Substitutions in a nanobody designed against Desulfovibrio OsmC

The nanobody covers a mostly helical surface of osmotically inducible protein OsmC from Desulfovibrio, where positively charged arginine and lysine side chains lie beside aromatic and small nonpolar ones. All structures and outcomes given here are predictions from a structural model, plausible but not confirmed by experiment.

Target sequence: MDNSVLNVTFDGGMRISATIRGFGVHTDQKPEQGGENSAPTPFELFFASLATCAGVFAKRFCDRKGISAEGLSIAVECEFDPDPKKYRAQKITTVITLPPGFPQEYETALVRTVEGCPVKKQVMEPPQFETRLVR

Starting nanobody sequence: QVQLAETGGGLVQPGGARTLSCAASESIDDFNDIGWYRQAPGKPRELVAEIIVGSPPIYGDSLKGRFTISRDNAANTVNLQMNNLAPEDTALYYCNAYYWNLFTEGEYWGQGTQVTVSS

Predicted structure:
Amino acid sequence: MDNSVLNVTFDGGMRISATIRGFGVHTDQKPEQGGENSAPTPFELFFASLATCAGVFAKRFCDRKGISAEGLSIAVECEFDPDPKKYRAQKITTVITLPPGFPQEYETALVRTVEGCPVKKQVMEPPQFETRLVR
Amino acid sequence: QVQLAETGGGLVQPGGARTLSCAASESIDDFNDIGWYRQAPGKPRELVAEIIVGSPPIYGDSLKGRFTISRDNAANTVNLQMNNLAPEDTALYYCNAYYWNLFTEGEYWGQGTQVTVSS
Repeated sequence: MDNSVLNVTFDGGMRISATIRGFGVHTDQKPEQGGENSAPTPFELFFASLATCAGVFAKRFCDRKGISAEGLSIAVECEFDPDPKKYRAQKITTVITLPPGFPQEYETALVRTVEGCPVKKQVMEPPQFETRLVR
Repeated sequence: QVQLAETGGGLVQPGGARTLSCAASESIDDFNDIGWYRQAPGKPRELVAEIIVGSPPIYGDSLKGRFTISRDNAANTVNLQMNNLAPEDTALYYCNAYYWNLFTEGEYWGQGTQVTVSS
């Protein structure tokens, strides 16, 4: 893995963007936080990374085993601390809905495969954080 | 450069038993799935048994009840116990391991070990 640099641009108002391998990622805020609700918040992108990683692992599992992913769906549910000052997720649940005819013998393996998502593992084993100023 | 080495093949009398062993050059816990396939002459390769991390073993449809797959973490092997062997079980038995994450992917096969059940 190469070390990665993501450069941030300030697009006006509360709109913040990053470019990743030539792909644009855009964020905004809700009006009550000074934004225009034109894109997900940065925190919502954190959930999106968890959800899409679960999806990739579920899809790869199905492809590897020759199982159709037709009708399979994945949702990520978050329970937040009721104290708004804490602004933190307390529980994040990955919900896999199986289509009719999904082979019963593969159900546990699918769950374990999705649980192996590296984005989720990165949260459970957090990296070191550092902030530096450069003039 | 994962390497898989099968042992335990050979000639077996009908009704006999045999244990195949697959030794891996890396920890068997590092693979998403590891297991046994077989190929009889003129037939497609078919699943015999596999272990998927965190789940019960999965067996090929025609093999239920006669074959048992297990892991031996101390020996770093995946073993296939075969009971009540019949001439239809004559095949080249292959160990297979599969690994995938967001960055890398690999599928590895052993050279195979021949099991021949006399008719």

Residues are numbered sequentially along each chain, not by an antibody scheme. In the starting complex, CDR2 lies against the target helix running from E105 to R112, CDR1 reaches the target's R64 and K65, and CDR3 covers its M1, V56, F57, R60, R64 and P118. Each variant is built on and compared with the baseline, the best design so far.

The first variant is D33->E/I52->V. Binder D33, in CDR1, forms salt bridges with target R64 and K65, while I52, in CDR2, rests against target F61, K65, Y106 and A109. Together the substitutions are expected to make little difference, and the baseline stays. E33 keeps the salt bridges, but the smaller V52 reaches only A109. Binder W100 trades target V56 for T113 and P118, and binder E50 and N96 lose their hydrogen bonds, so gains and losses may cancel.

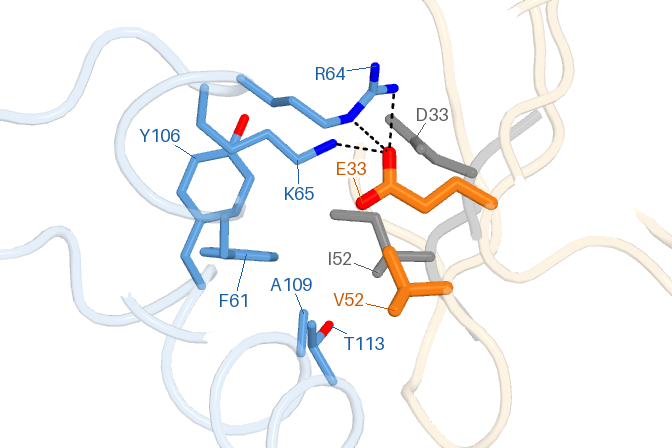
D33->E/I52->V near target F61, R64, K65, Y106 and A109, with old side chains in gray, new ones in orange and target residues in blue. In every panel, a dashed line is a polar contact in that particular model; a bond that most other predictions lack is treated as absent in the text.

P56->R replaces a CDR2 proline that lies against target T108. It is expected to hurt. The variant cannot be placed reliably on the target, so its contacts are unknown. A long cationic side chain may be unwelcome so near target R112.

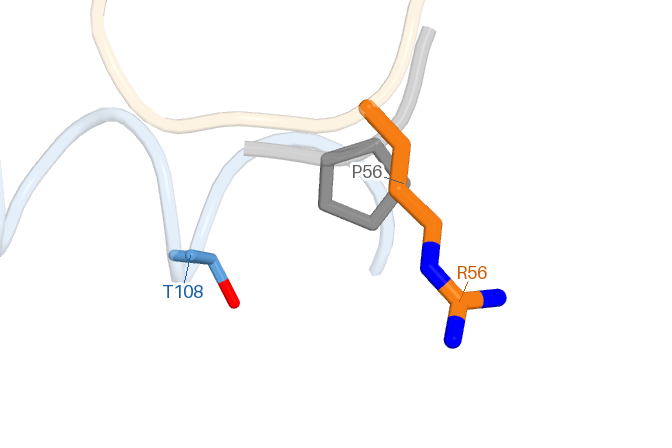
P56->R beside target T108.

In CDR3, Y98->R exchanges a tyrosine that leans on target R64. This is expected to hurt badly, and no dependable complex emerges. A plausible reason is that an aromatic ring lies comfortably against arginine, whereas another arginine brings like charges together.

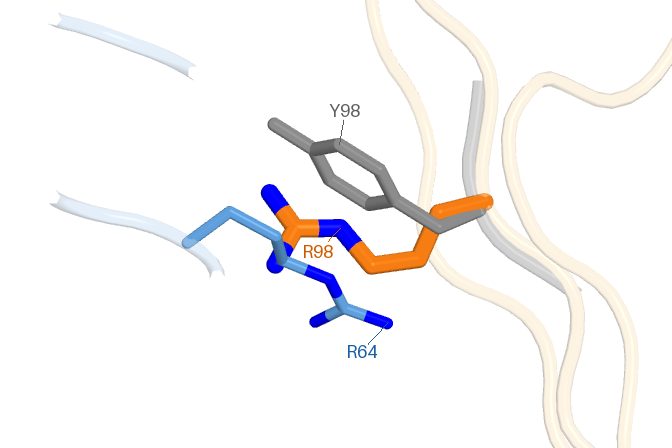
Y98->R and target R64, with the variant laid onto the earlier design's pose.

S55->R alters a small CDR2 residue in contact with target T108 and A109. The substitution is expected to hurt a great deal. With the binding geometry uncertain, one can only infer that arginine is too bulky this close to the helix, or is repelled by target R112.

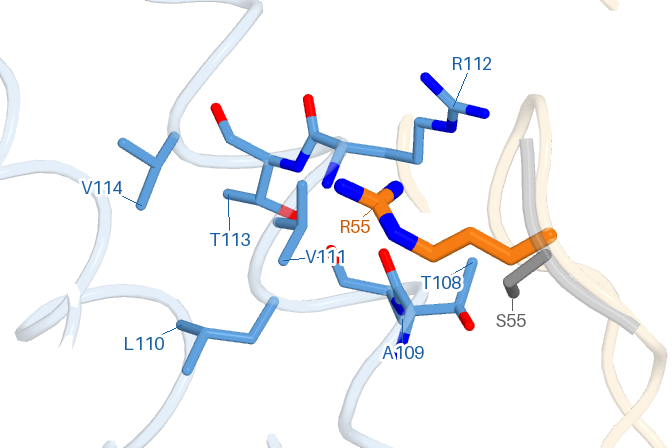
S55->R laid onto the earlier design's pose, beside target residues T108 to V114.

Binder E50, in CDR2, makes a salt bridge with target K65 and a hydrogen bond to target Y106. E50->Q is expected neither to help nor to hurt, and is not kept. The glutamine hydrogen-bonds to K65 and lets go of Y106, which suggests that a neutral polar group of the same length can stand in for the charge.

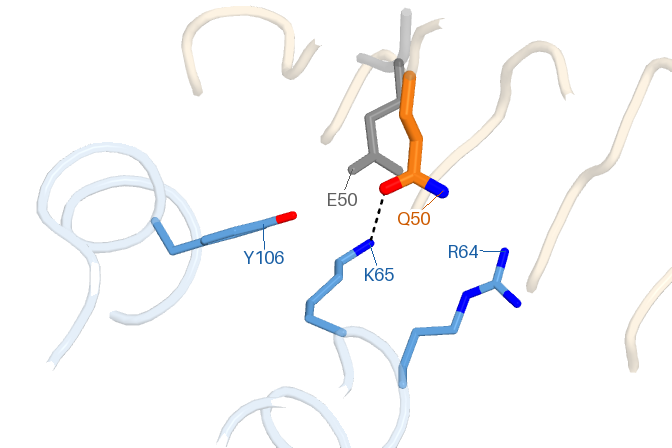
E50->Q with target R64, K65 and Y106.

N96->D puts an acid where a CDR3 asparagine hydrogen-bonds to target R64. The expected effect is negligible, leaving the baseline as it was. The contact becomes a salt bridge, but R64 already pairs with binder D33 and E107, so a further negative charge may have little to add.

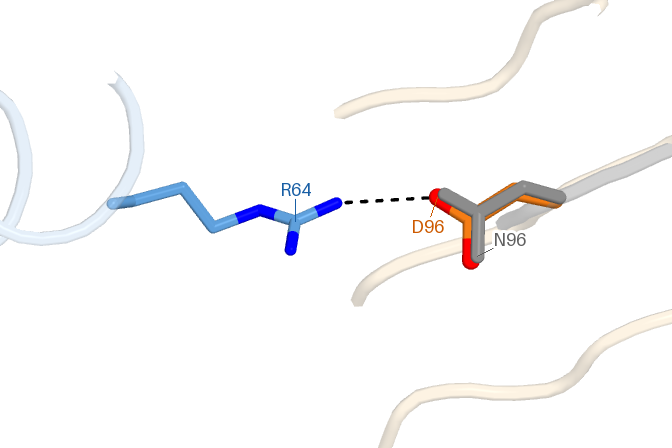
N96->D beside target R64.

I52->V/E107->D shortens both the CDR2 isoleucine that touches target F61, K65, Y106 and A109 and the CDR3 glutamate paired with target R64. The combination is expected to help and becomes the baseline. V52 retains only A109, and D107 keeps the salt bridge, so the contacts do not explain the gain. The shorter acid might hold R64 with less loss of flexibility, but neither substitution is tested alone, and neither can take the credit.

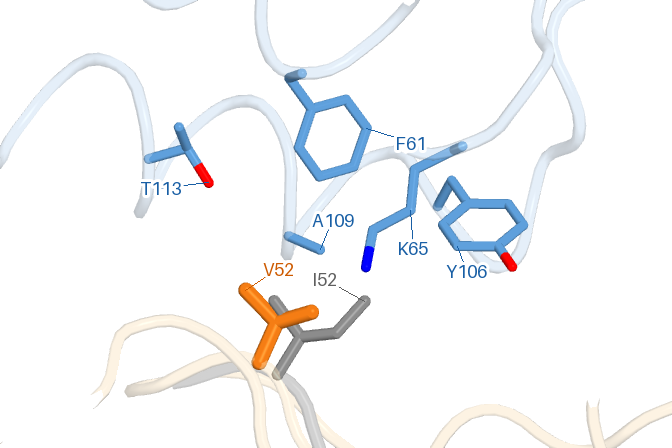
I52->V among target F61, K65, Y106, A109 and T113.

D33->Y removes the CDR1 acid, which in this baseline bridges to target K65 alone. The change is expected to hurt. The tyrosine lies against target F61 and R64 and hydrogen-bonds to T113, but the salt bridge is gone and binder L102 leaves target F57. The added packing apparently does not make up for a lost charge pair on this basic patch.

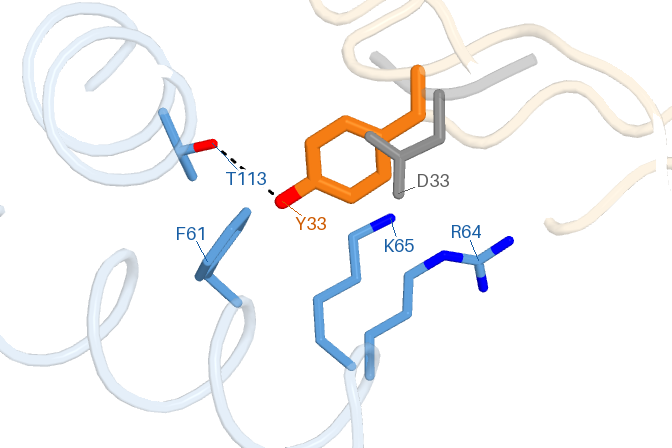
D33->Y with target F61, R64, K65 and T113.

Y98->D swaps the CDR3 ring resting on target R64 for a short acid. It is expected to hurt severely, and the model finds no convincing arrangement of the two proteins. Since both arginine and aspartate fare poorly here, the likely requirement is the tyrosine's broad aromatic surface, which even a complementary charge does not replace.

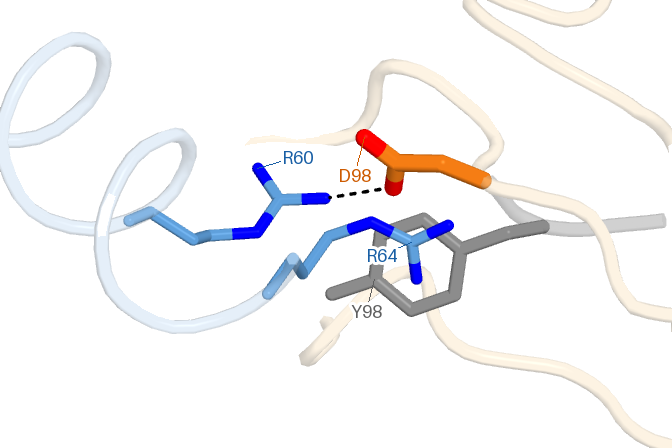
Y98->D near target R60 and R64.

V53->A trims a CDR2 valine that only grazes target R112. This substitution is expected to help, and it is carried forward. Although smaller, alanine makes fuller contact with R112, while binder F103 loses touch with target M1. Removing the branched side chain may let the loop settle closer to the helix.

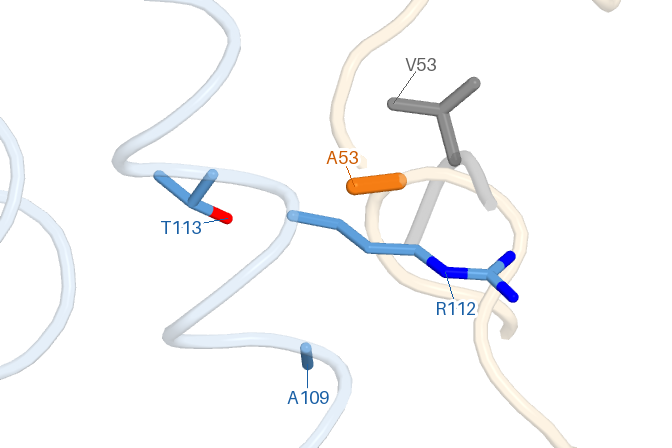
V53->A beside target A109, R112 and T113.

F103->E changes a CDR3 phenylalanine that now has no consistent partner on the target. It is expected to help and joins the baseline. E103 lies against target M1 without forming a salt bridge. The benefit may come from replacing an idle hydrophobic ring with a side chain that suits water, or from adding negative charge opposite a basic surface.

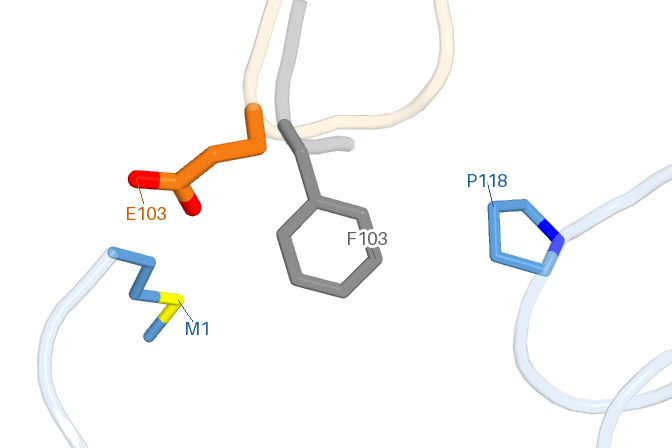
F103->E with target M1 and P118.

P56->V puts valine in place of the CDR2 proline touching target T108. No appreciable change is expected, so proline stays. The valine reaches T108, A109 and R112, and binder I58 picks up A109. In exchange, binder S55 leaves T108, and the hydrogen bonds from binder E50 to target Y106 and from the binder's G54 backbone to R112 disappear. The wider packing seems to be offset by these losses.

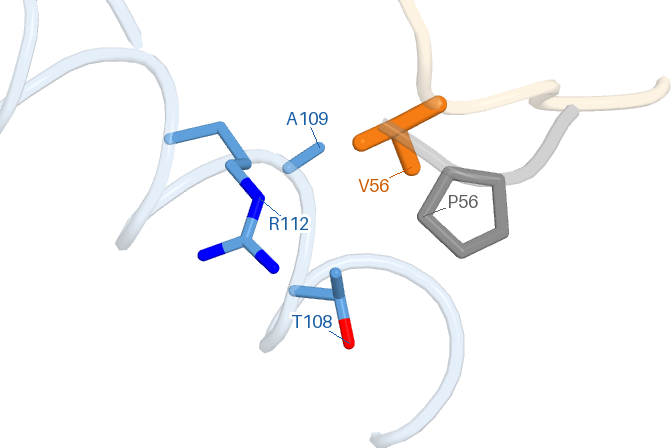
P56->V with target T108, A109 and R112, the old binder laid onto the new pose.

E50->D shortens the CDR2 acid that engages target K65 and Y106. This variant is expected to hurt. Aspartate keeps the salt bridge to K65 but not the hydrogen bond to Y106, and binder A53 and I58 come away from target R112 and E105, respectively. Glutamine also gives up Y106 at no evident cost, so length probably matters more than that bond: a shorter side chain may pull CDR2 out of position as it reaches for K65.

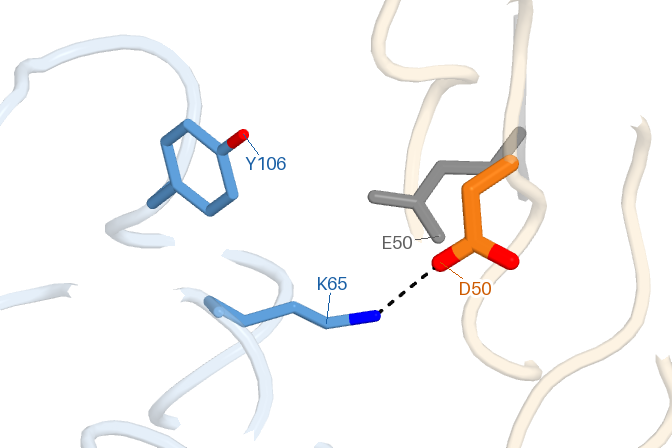
E50->D beside target K65 and Y106.

D33->E/P56->V lengthens the CDR1 acid, here paired with target R64 and K65, and replaces the CDR2 proline on target T108. The pair is expected to hurt. E33 preserves the salt bridges, the valine and the lost contacts look as they do with P56->V alone, and binder L102 gains the target's V56. Because P56->V alone is neutral on this same baseline, the longer acid is the likely burden. That cost may depend on context, as D33->E is tolerated alongside I52->V in the first variant.

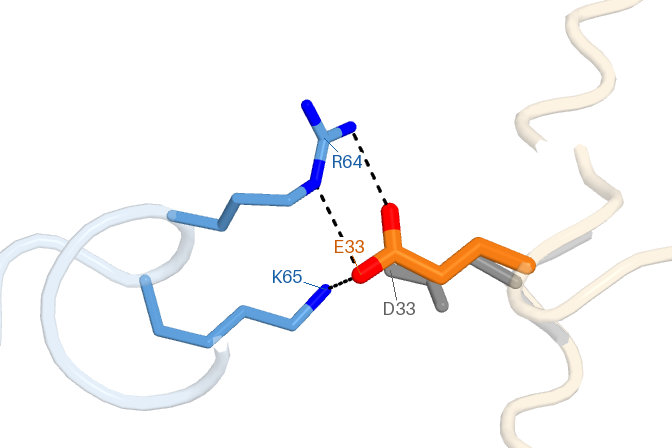
D33->E with target R64 and K65.

Y99->F takes the hydroxyl off a CDR3 tyrosine that makes no lasting contact with the target. It is expected to hurt greatly. The phenylalanine likewise has no target partner, and the only contact lost is between binder I58 and target E105, which hardly explains so large an effect. The hydroxyl may support the nanobody's own loop structure.

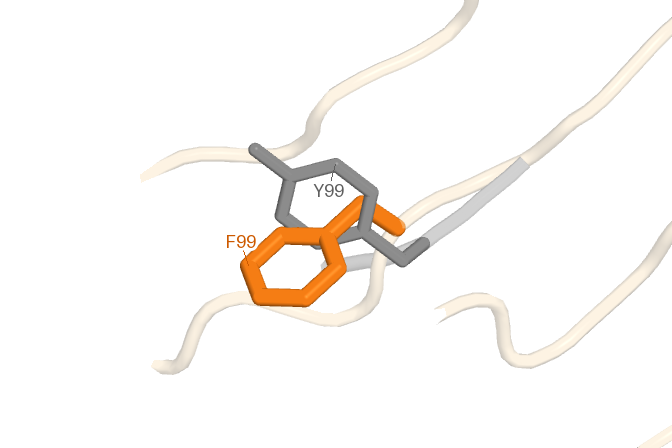
Y99->F, with no target residue close enough to be drawn.

I34->M changes a CDR1 isoleucine that does not consistently touch the target. Methionine is expected to hurt. It makes no stable target contact either, although binder V52 gains target F61. The interface offers no clear cause, but a longer, more flexible side chain could disturb packing within the nanobody.

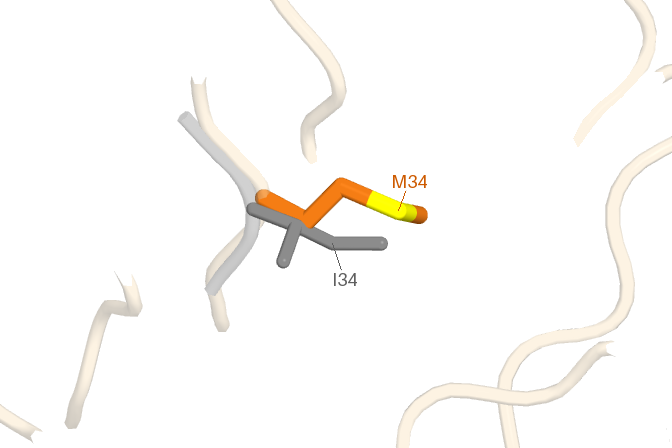
I34->M, with no target residue within drawing distance.

The best design overall carries I52->V/V53->A/F103->E/E107->D. Together these substitutions are expected to help greatly relative to the start, and the interface is predicted with moderate confidence.

Final nanobody sequence: QVQLAETGGGLVQPGGARTLSCAASESIDDFNDIGWYRQAPGKPRELVAEIVAGSPPIYGDSLKGRFTISRDNAANTVNLQMNNLAPEDTALYYCNAYYWNLETEGDYWGQGTQVTVSS

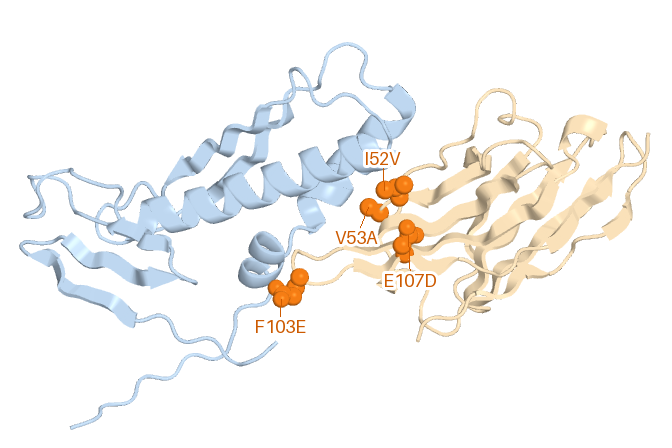
The whole final complex, with the target in pale blue, the binder in pale orange and the side chains that differ from the start as orange spheres.

The predictions favor a binder that meets this target's basic residues with acids and aromatic rings. In the final model, binder D33 pairs with target R64 and K65, binder E50 with K65, binder D107 with R64, and binder E105 with R60. Aspartate is the safest choice at position 33, while position 50 appears to need a polar side chain as long as glutamate or glutamine. Tyrosine is strongly preferred at 98, against target R64, and glutamate is preferred to phenylalanine at 103. Binder W100 and L102 cover the nonpolar patch around target F57, although neither is varied.

Along the target helix bearing T108, A109 and R112, the predictions favor compact CDR2 side chains, as in binder V52, A53, G54, S55 and P56. They disfavor arginine at binder positions 55, 56 and 98, aspartate at 50 and 98, and tyrosine at 33. They also favor leaving binder I34 and Y99 in place, since even conservative substitutions there are expected to hurt despite the lack of direct contact with the target.